# Nanobody variants against the 50S ribosomal protein L7ae

The site on the 50S ribosomal protein L7ae from Eubacteriales posed a mixed chemical problem. Its helices carried leucine, methionine and alanine alongside lysine and arginine, so a binder had to cover nonpolar surface while accommodating positive charges. All structures and effects described here were predicted, and none came from measurement.

Target sequence: MLNKEKAASLLGLAMKAGQVVSGEFSAEKTIRSGKAHLVILSEDASENTRKKFTNMAVWYKVPVTEFLPKADLGRRIGKGERSVAAVTDKNLAEAIKKQLGIQTEA

Starting nanobody (VHH): QWQLVESGGGLVQAGGSLRLSCTASGFTISTYQMGWYRQTAGNEREWVAWIDKWGDAYYADSVKGRFTISRDNAKNTVYLQMNSLKPEDTAVYYCAATDSDDYDMSWGQGTPVTVSS

Predicted structure:
Amino acid sequence: MLNKEKAASLLGLAMKAGQVVSGEFSAEKTIRSGKAHLVILSEDASENTRKKFTNMAVWYKVPVTEFLPKADLGRRIGKGERSVAAVTDKNLAEAIKKQLGIQTEA
Amino acid sequence: QWQLVESGGGLVQAGGSLRLSCTASGFTISTYQMGWYRQTAGNEREWVAWIDKWGDAYYADSVKGRFTISRDNAKNTVYLQMNSLKPEDTAVYYCAATDSDDYDMSWGQGTPVTVSS
């Protein structure tokens, strides 16, 4: 069963633990360096942003999901609106994936 | 007014154990995420562990397998059981509380832990 509220709460905890980067530049750098364990695209990300990060995540074998509107994604991590974020702690990423029902392979 | 008060710190030899406690007053911890951070001089606070309001625990890699966070909502208290302590665990340990809808964190005053070799 999906628990979106718990997933959003865990994203906030991950940021408070210093384990979230956000924004296209930082997320891309983190994915390419092998430090990303989950990529979150906002539900209202532009088509170009969604295609870019989905393709990049698939290439680097990092799970990717659409989750939260931009405003809520930003709010949960203490930022303004955000279209993309990456979780850098493996254990917190797995906990979020569990709440969202995400498989490790696309 | 609310407070978080840590206790249980002290001096211990490497390989030893300590149990830290953090008791809240002025609010109940049952609906809050609770955690532990640590800080050495000249450095930023480092995340150690979280326990969420559902009771699930999460750990930094540096302490996973050695530390256990737990909560006792009836006593309004969070614990950190620290086993197999190493000199690099030496720090001031801070209790933290936060809710899921807000980025703000409340902090205790800290309890010092020294692990000697």

Residues were numbered sequentially along each chain, not by an antibody scheme. All mutations were in the binder's complementarity-determining regions (CDRs), and each design was compared with its parent, the best design up to that point.

## D99N+Y103L

In CDR3, the backbone of D99 hydrogen-bonded to target K16, and Y103 lay against target M15, K16, I77 and G78. The modelled interaction got stronger with D99N+Y103L, and this design became the parent. N99 kept the backbone bond, while L103 touched only target K16 and G78. The contacts did not explain the gain, and neither mutation could be credited alone.

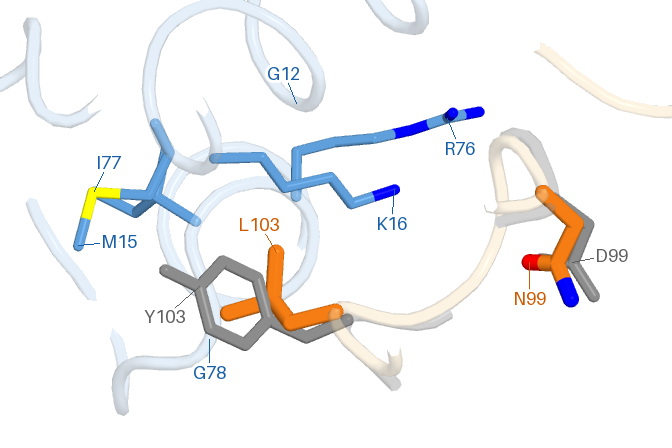
Y103L and D99N near target M15, K16, I77 and G78, with old side chains gray, new ones orange and target residues blue. Only one of the repeated predictions is pictured each time, with dashes for its possible hydrogen bonds; the text follows the consensus of the predictions, so the two can differ.

## Y58L+L103Y

Y58 in CDR2 covered target L10, L92 and A95, and L103 met target K16 and G78. The pair was predicted to be very harmful and was dropped. L58 lost target A95, whereas Y103 regained its earlier contacts and bonded to the backbone of target M15. Broader contact at position 103 evidently did not ensure a better design.

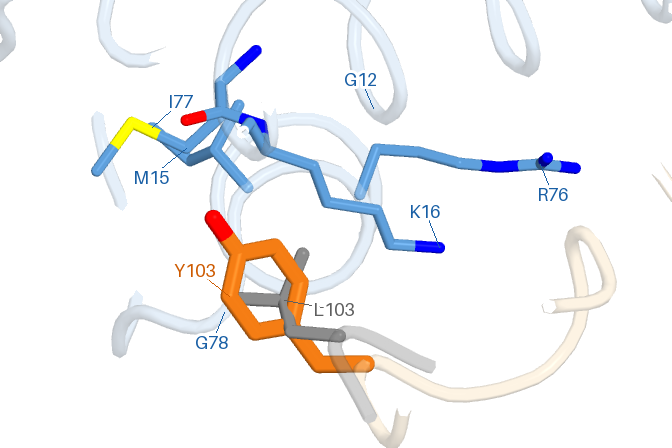
L103Y beside target M15, K16, I77 and G78.

## Y58L+S100D

Y58, resting on target L10, L92 and A95, was next changed together with CDR3 residue S100, whose backbone bonded to target R76. This combination was predicted to be helpful and was carried forward. L58 touched only target L92, D100 hydrogen-bonded to target S9, and L103 reached target M15. Since the preceding design shared Y58L, the contrast suggested a benefit from D100, from keeping L103, or both.

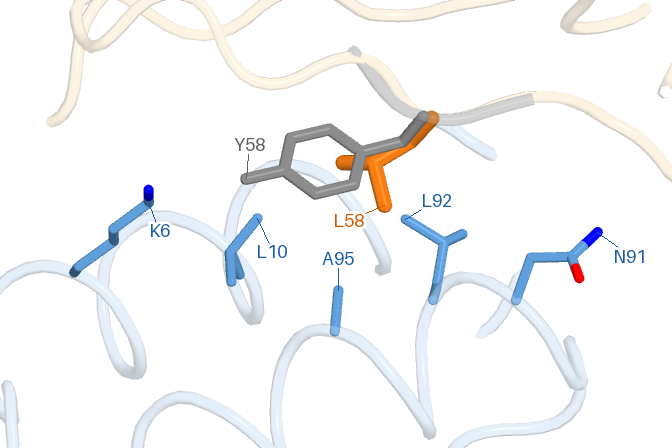
Y58L near target L10, L92 and A95.

## W54D+L103G

W54 in CDR2 leaned on target K6 and S9, while L103 contacted target M15, K16, I77 and G78. The modelled interaction got much weaker, and the parent was kept. The variant could not be placed reliably on the target. Removing nonpolar side chains from two loops at once was a plausible cause.

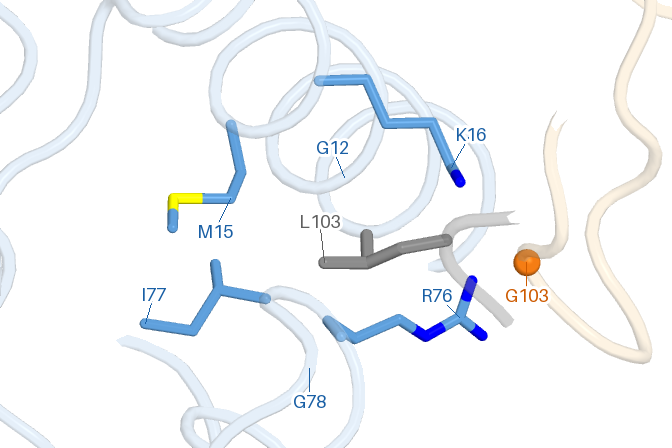
L103G beside target M15, K16, I77 and G78.

## D52Y+L58I

In CDR2, D52 formed a salt bridge with target K6, and L58 touched target L92. D52Y+L58I was predicted to be strongly harmful and was not retained. Y52 met target L10 and L13, and I58 met target N91, L92 and A95. However, W54 lost target S9, D56 its salt bridge to target K6, and L103 target M15. The bulky tyrosine may have displaced its neighbours, although its effect was not isolated.

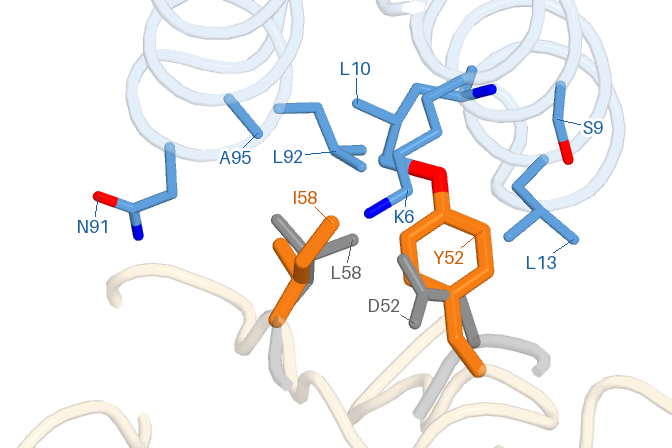
L58I and D52Y among target K6, L10, L13, N91, L92 and A95.

## D52A

The D52 carboxylate, paired with target K6, was then removed on its own. The modelled interaction got stronger, and D52A joined the parent. A52 made no lasting contact, and both the D56 bridge to target K6 and the Q33 hydrogen bond to target S9 disappeared, but W54 now reached target L10. A small neutral residue probably let the tryptophan settle onto nonpolar surface, which can outweigh salt bridges that compete with water.

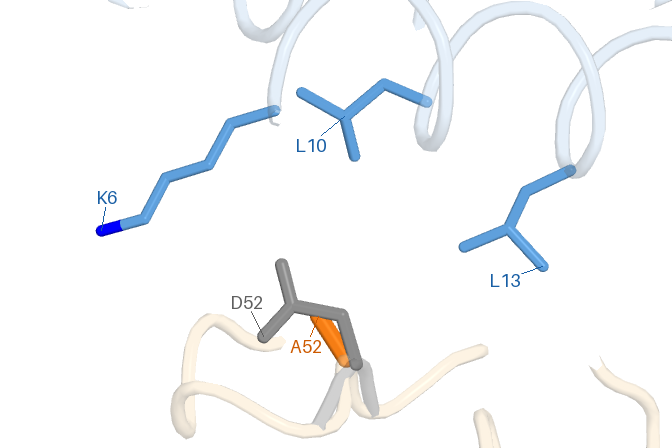
D52A near target K6, L10 and L13.

## W54D

W54 now spanned target K6, S9 and L10. Aspartate in its place was predicted to be very harmful, so tryptophan stayed. D54 and D56 both formed salt bridges to target K6, and D100 formed one to target R76, but W50 lost its hydrogen bond to the backbone of target L13. The added charge pairs apparently could not replace the packing of the indole ring.

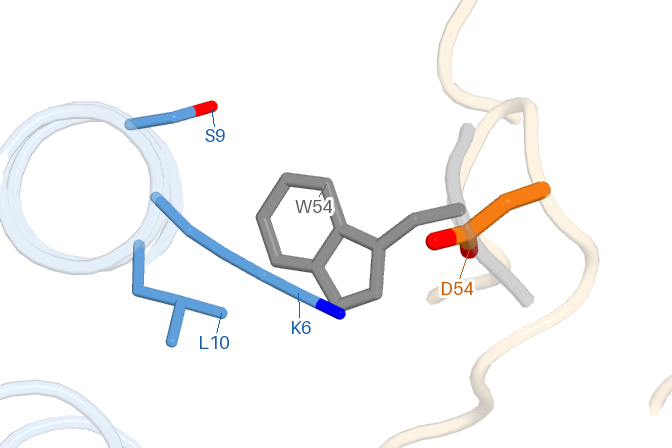
W54D beside target K6, S9 and L10.

## L58D

L58 sat against target L92. With aspartate there, the modelled interaction got far weaker, and the mutation was discarded. No dependable binding geometry emerged. A carboxylate was probably costly to bury against leucine, and nearby target D89 may have repelled it.

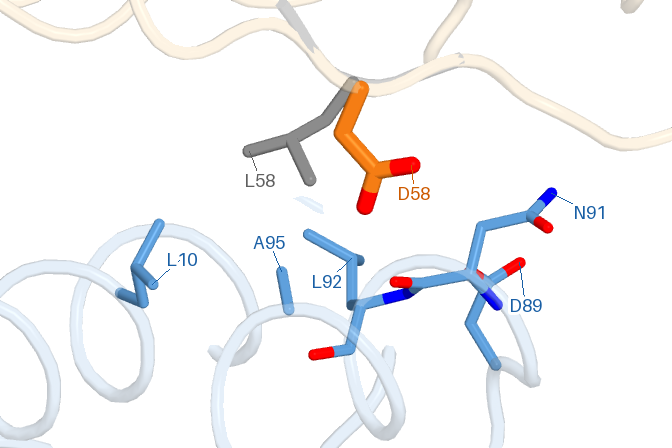
L58D laid onto the parent's pose, near target L10, D89 and L92.

## T98D

T98 in CDR3 touched target K16 and hydrogen-bonded to it. T98D was predicted to be harmless but offered no advantage, leaving the parent unchanged. D98 formed a salt bridge with target K16, while N99 lost its backbone bond to that lysine. These and other contact changes may have cancelled out.

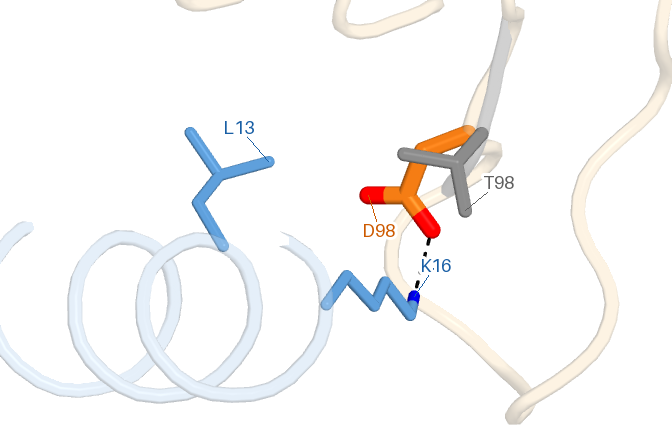
T98D beside target L13 and K16.

## W50F+W54D

W50 in CDR2 lay on target L13 and bonded to its backbone, and W54 covered target K6, S9 and L10. Replacing both made the modelled interaction much weaker, and neither mutation was kept. F50 contacted target L13, K16 and A17 but lacked the ring NH for a hydrogen bond, and D54 paired with target K6. Because W54D alone was already very harmful, the effect of W50F remained unclear.

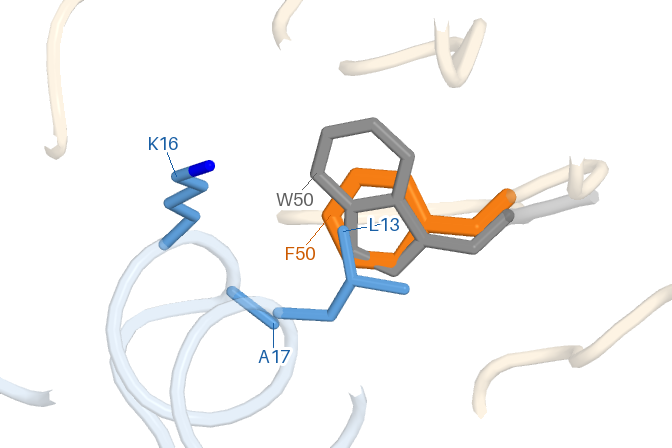
W50F near target L13, K16 and A17.

## L103W+M105Y

In CDR3, L103 contacted target M15, K16, I77 and G78, and M105 lay along target K16. The modelled interaction stayed about the same with L103W+M105Y, so the parent stood. Both aromatic residues kept their predecessors' partners, and D100 gained a salt bridge to target R76. This region seemed to accept larger side chains without rewarding them.

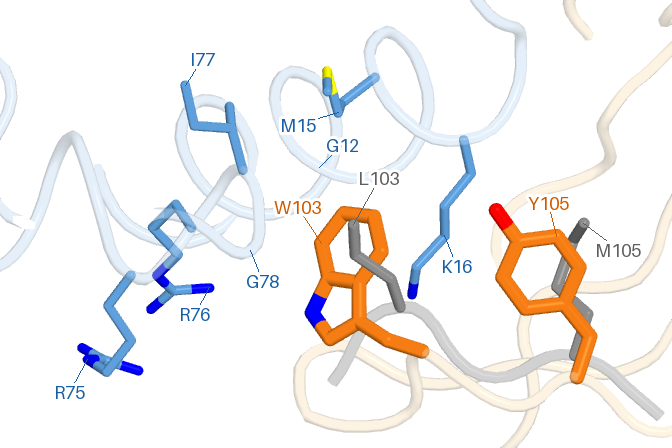
L103W and M105Y around target M15, K16, I77 and G78.

## N99Q

N99 bonded to target K16 through its backbone. Lengthening it to glutamine was predicted to be harmless, with no gain to carry forward. Q99 preserved the bond, consistent with a main-chain contact that either neutral amide could support.

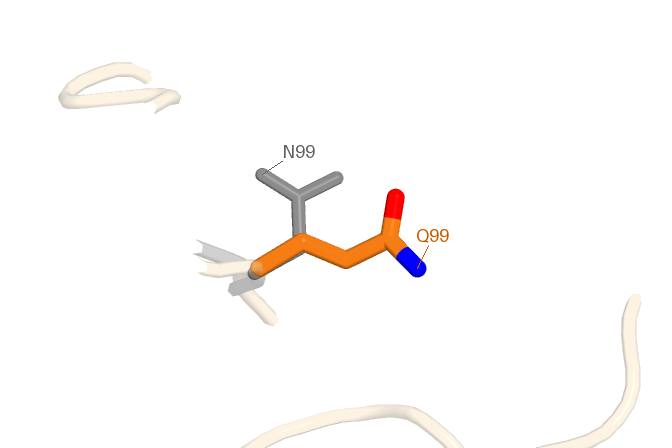
N99Q, with no target residue close enough to be drawn.

## N99D+M105V

N99 and M105 both engaged target K16, by a backbone bond and by packing, respectively. N99D+M105V was predicted to be highly harmful and was set aside. Neither new residue held a steady contact, the binder shifted, and Y37 and W50 lost their bonds to the target backbone. The shorter valine, the added charge or both may have loosened the hold around target K16.

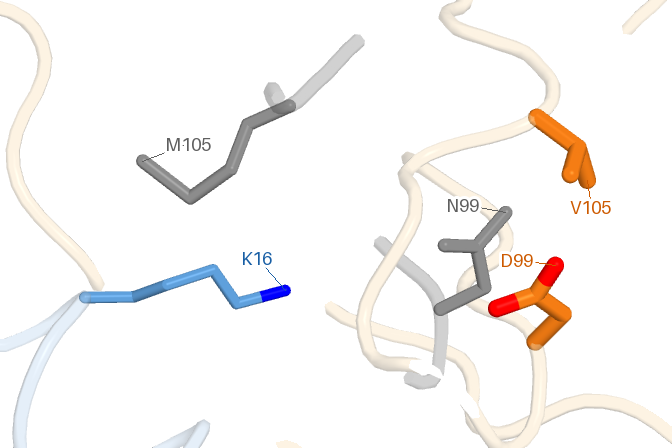
N99D and M105V near target K16.

## W54D+L103D

W54 rested on target K6, S9 and L10, and L103 on target M15, K16, I77 and G78. With aspartate at both positions, the modelled interaction got far weaker, and the parent remained. The complex was too uncertain for contacts to be assigned. W54D could have accounted for the loss, so L103D could not be judged separately.

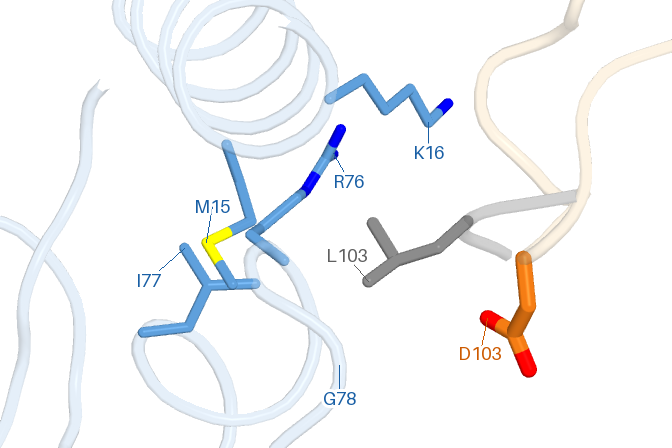
L103D superimposed on the parent's pose, beside target M15, K16, I77 and G78.

## W50Q

W50 supplied both packing against target L13 and a bond to its backbone. Glutamine was predicted to be severely harmful here and was not adopted. No reliable pose was obtained. Since glutamine can also donate a hydrogen bond, the result suggested that the large, rigid ring mattered.

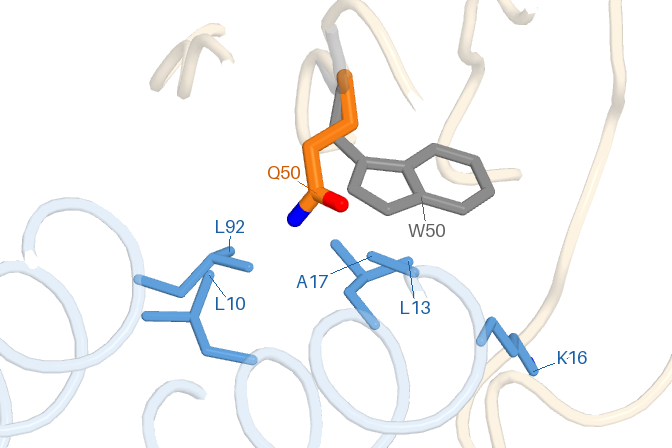
W50Q laid onto the parent's pose, near target L10, L13, K16, A17 and L92.

## W54D+D100R

W54 covered target K6, S9 and L10, and D100 hydrogen-bonded to the same serine. The modelled interaction got much weaker with W54D+D100R, and the design was dropped. Its placement on the target was unresolved. Arginine might have been repelled by target R76, but the presence of W54D prevented a separate verdict.

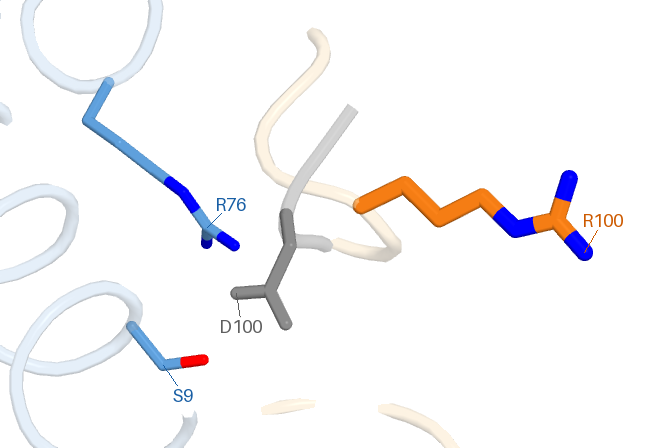
D100R superimposed on the parent's pose, near target S9 and R76.

## W54E

W54, lying across target K6, S9 and L10, was changed to glutamate. The mutation was predicted to be very harmful and was not kept. E54 found no stable partner, and W50 lost its bond to the backbone of target L13. A longer acid appeared no more able than aspartate to replace the ring.

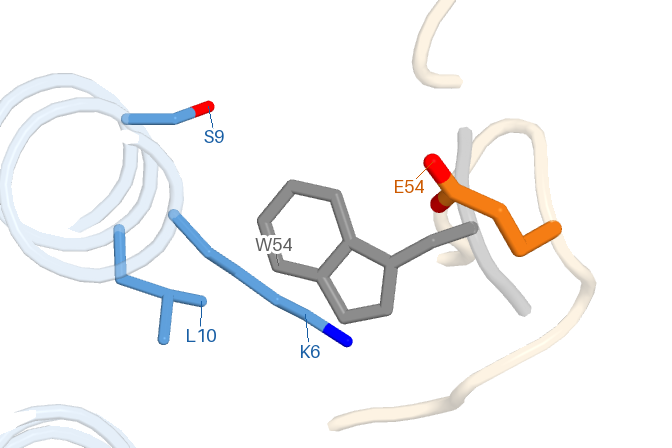
W54E beside target K6, S9 and L10.

## W54D+L103Y

In the parent, W54 touched target K6, S9 and L10, and L103 touched target M15, K16, I77 and G78. W54D+L103Y left the modelled interaction far weaker and was rejected. D54 paired with target K6, and Y103 bonded to the backbone of target R75, while the W50 bond to target L13 was lost. Removal of W54 was probably sufficient to explain the outcome.

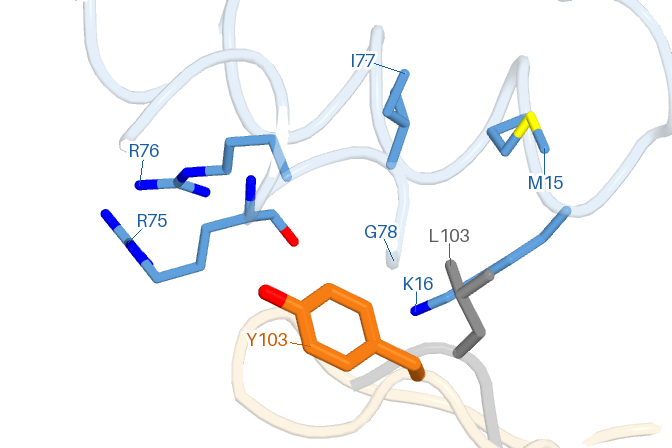
L103Y near target R75, I77 and G78.

## D52A+Y58L+D99N+S100D+Y103L

The best design overall carried these five mutations. Its modelled interaction was far stronger than that of the starting nanobody, and its interface was predicted with confidence.

Final sequence: QWQLVESGGGLVQAGGSLRLSCTASGFTISTYQMGWYRQTAGNEREWVAWIAKWGDALYADSVKGRFTISRDNAKNTVYLQMNSLKPEDTAVYYCAATNDDDLDMSWGQGTPVTVSS

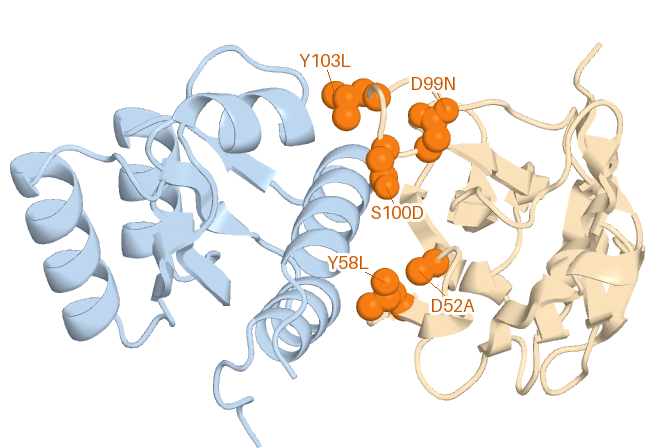
The final complex, with the target pale blue, the binder pale orange and side chains that differ from the start as orange spheres.

The predictions favored tryptophan at binder positions 50 and 54, covering the target helix from K6 to L13, with a small neutral residue at 52 and a nonpolar one at 58 against target L92. In CDR3, they favored a neutral amide at 99, aspartate at 100, leucine at 103 and methionine at 105, although most of that evidence came from paired mutations, and W103 with Y105 did about as well. Framework residues Y37, W47, D61 and K64 also contacted the target but were never varied.

The predictions argued against acids at 54 or 58, glutamine at 50, and the pairs Y58L+L103Y, D52Y+L58I and N99D+M105V. Despite the target's positive charges, they favored preserving nonpolar packing and backbone hydrogen bonds over adding salt bridges.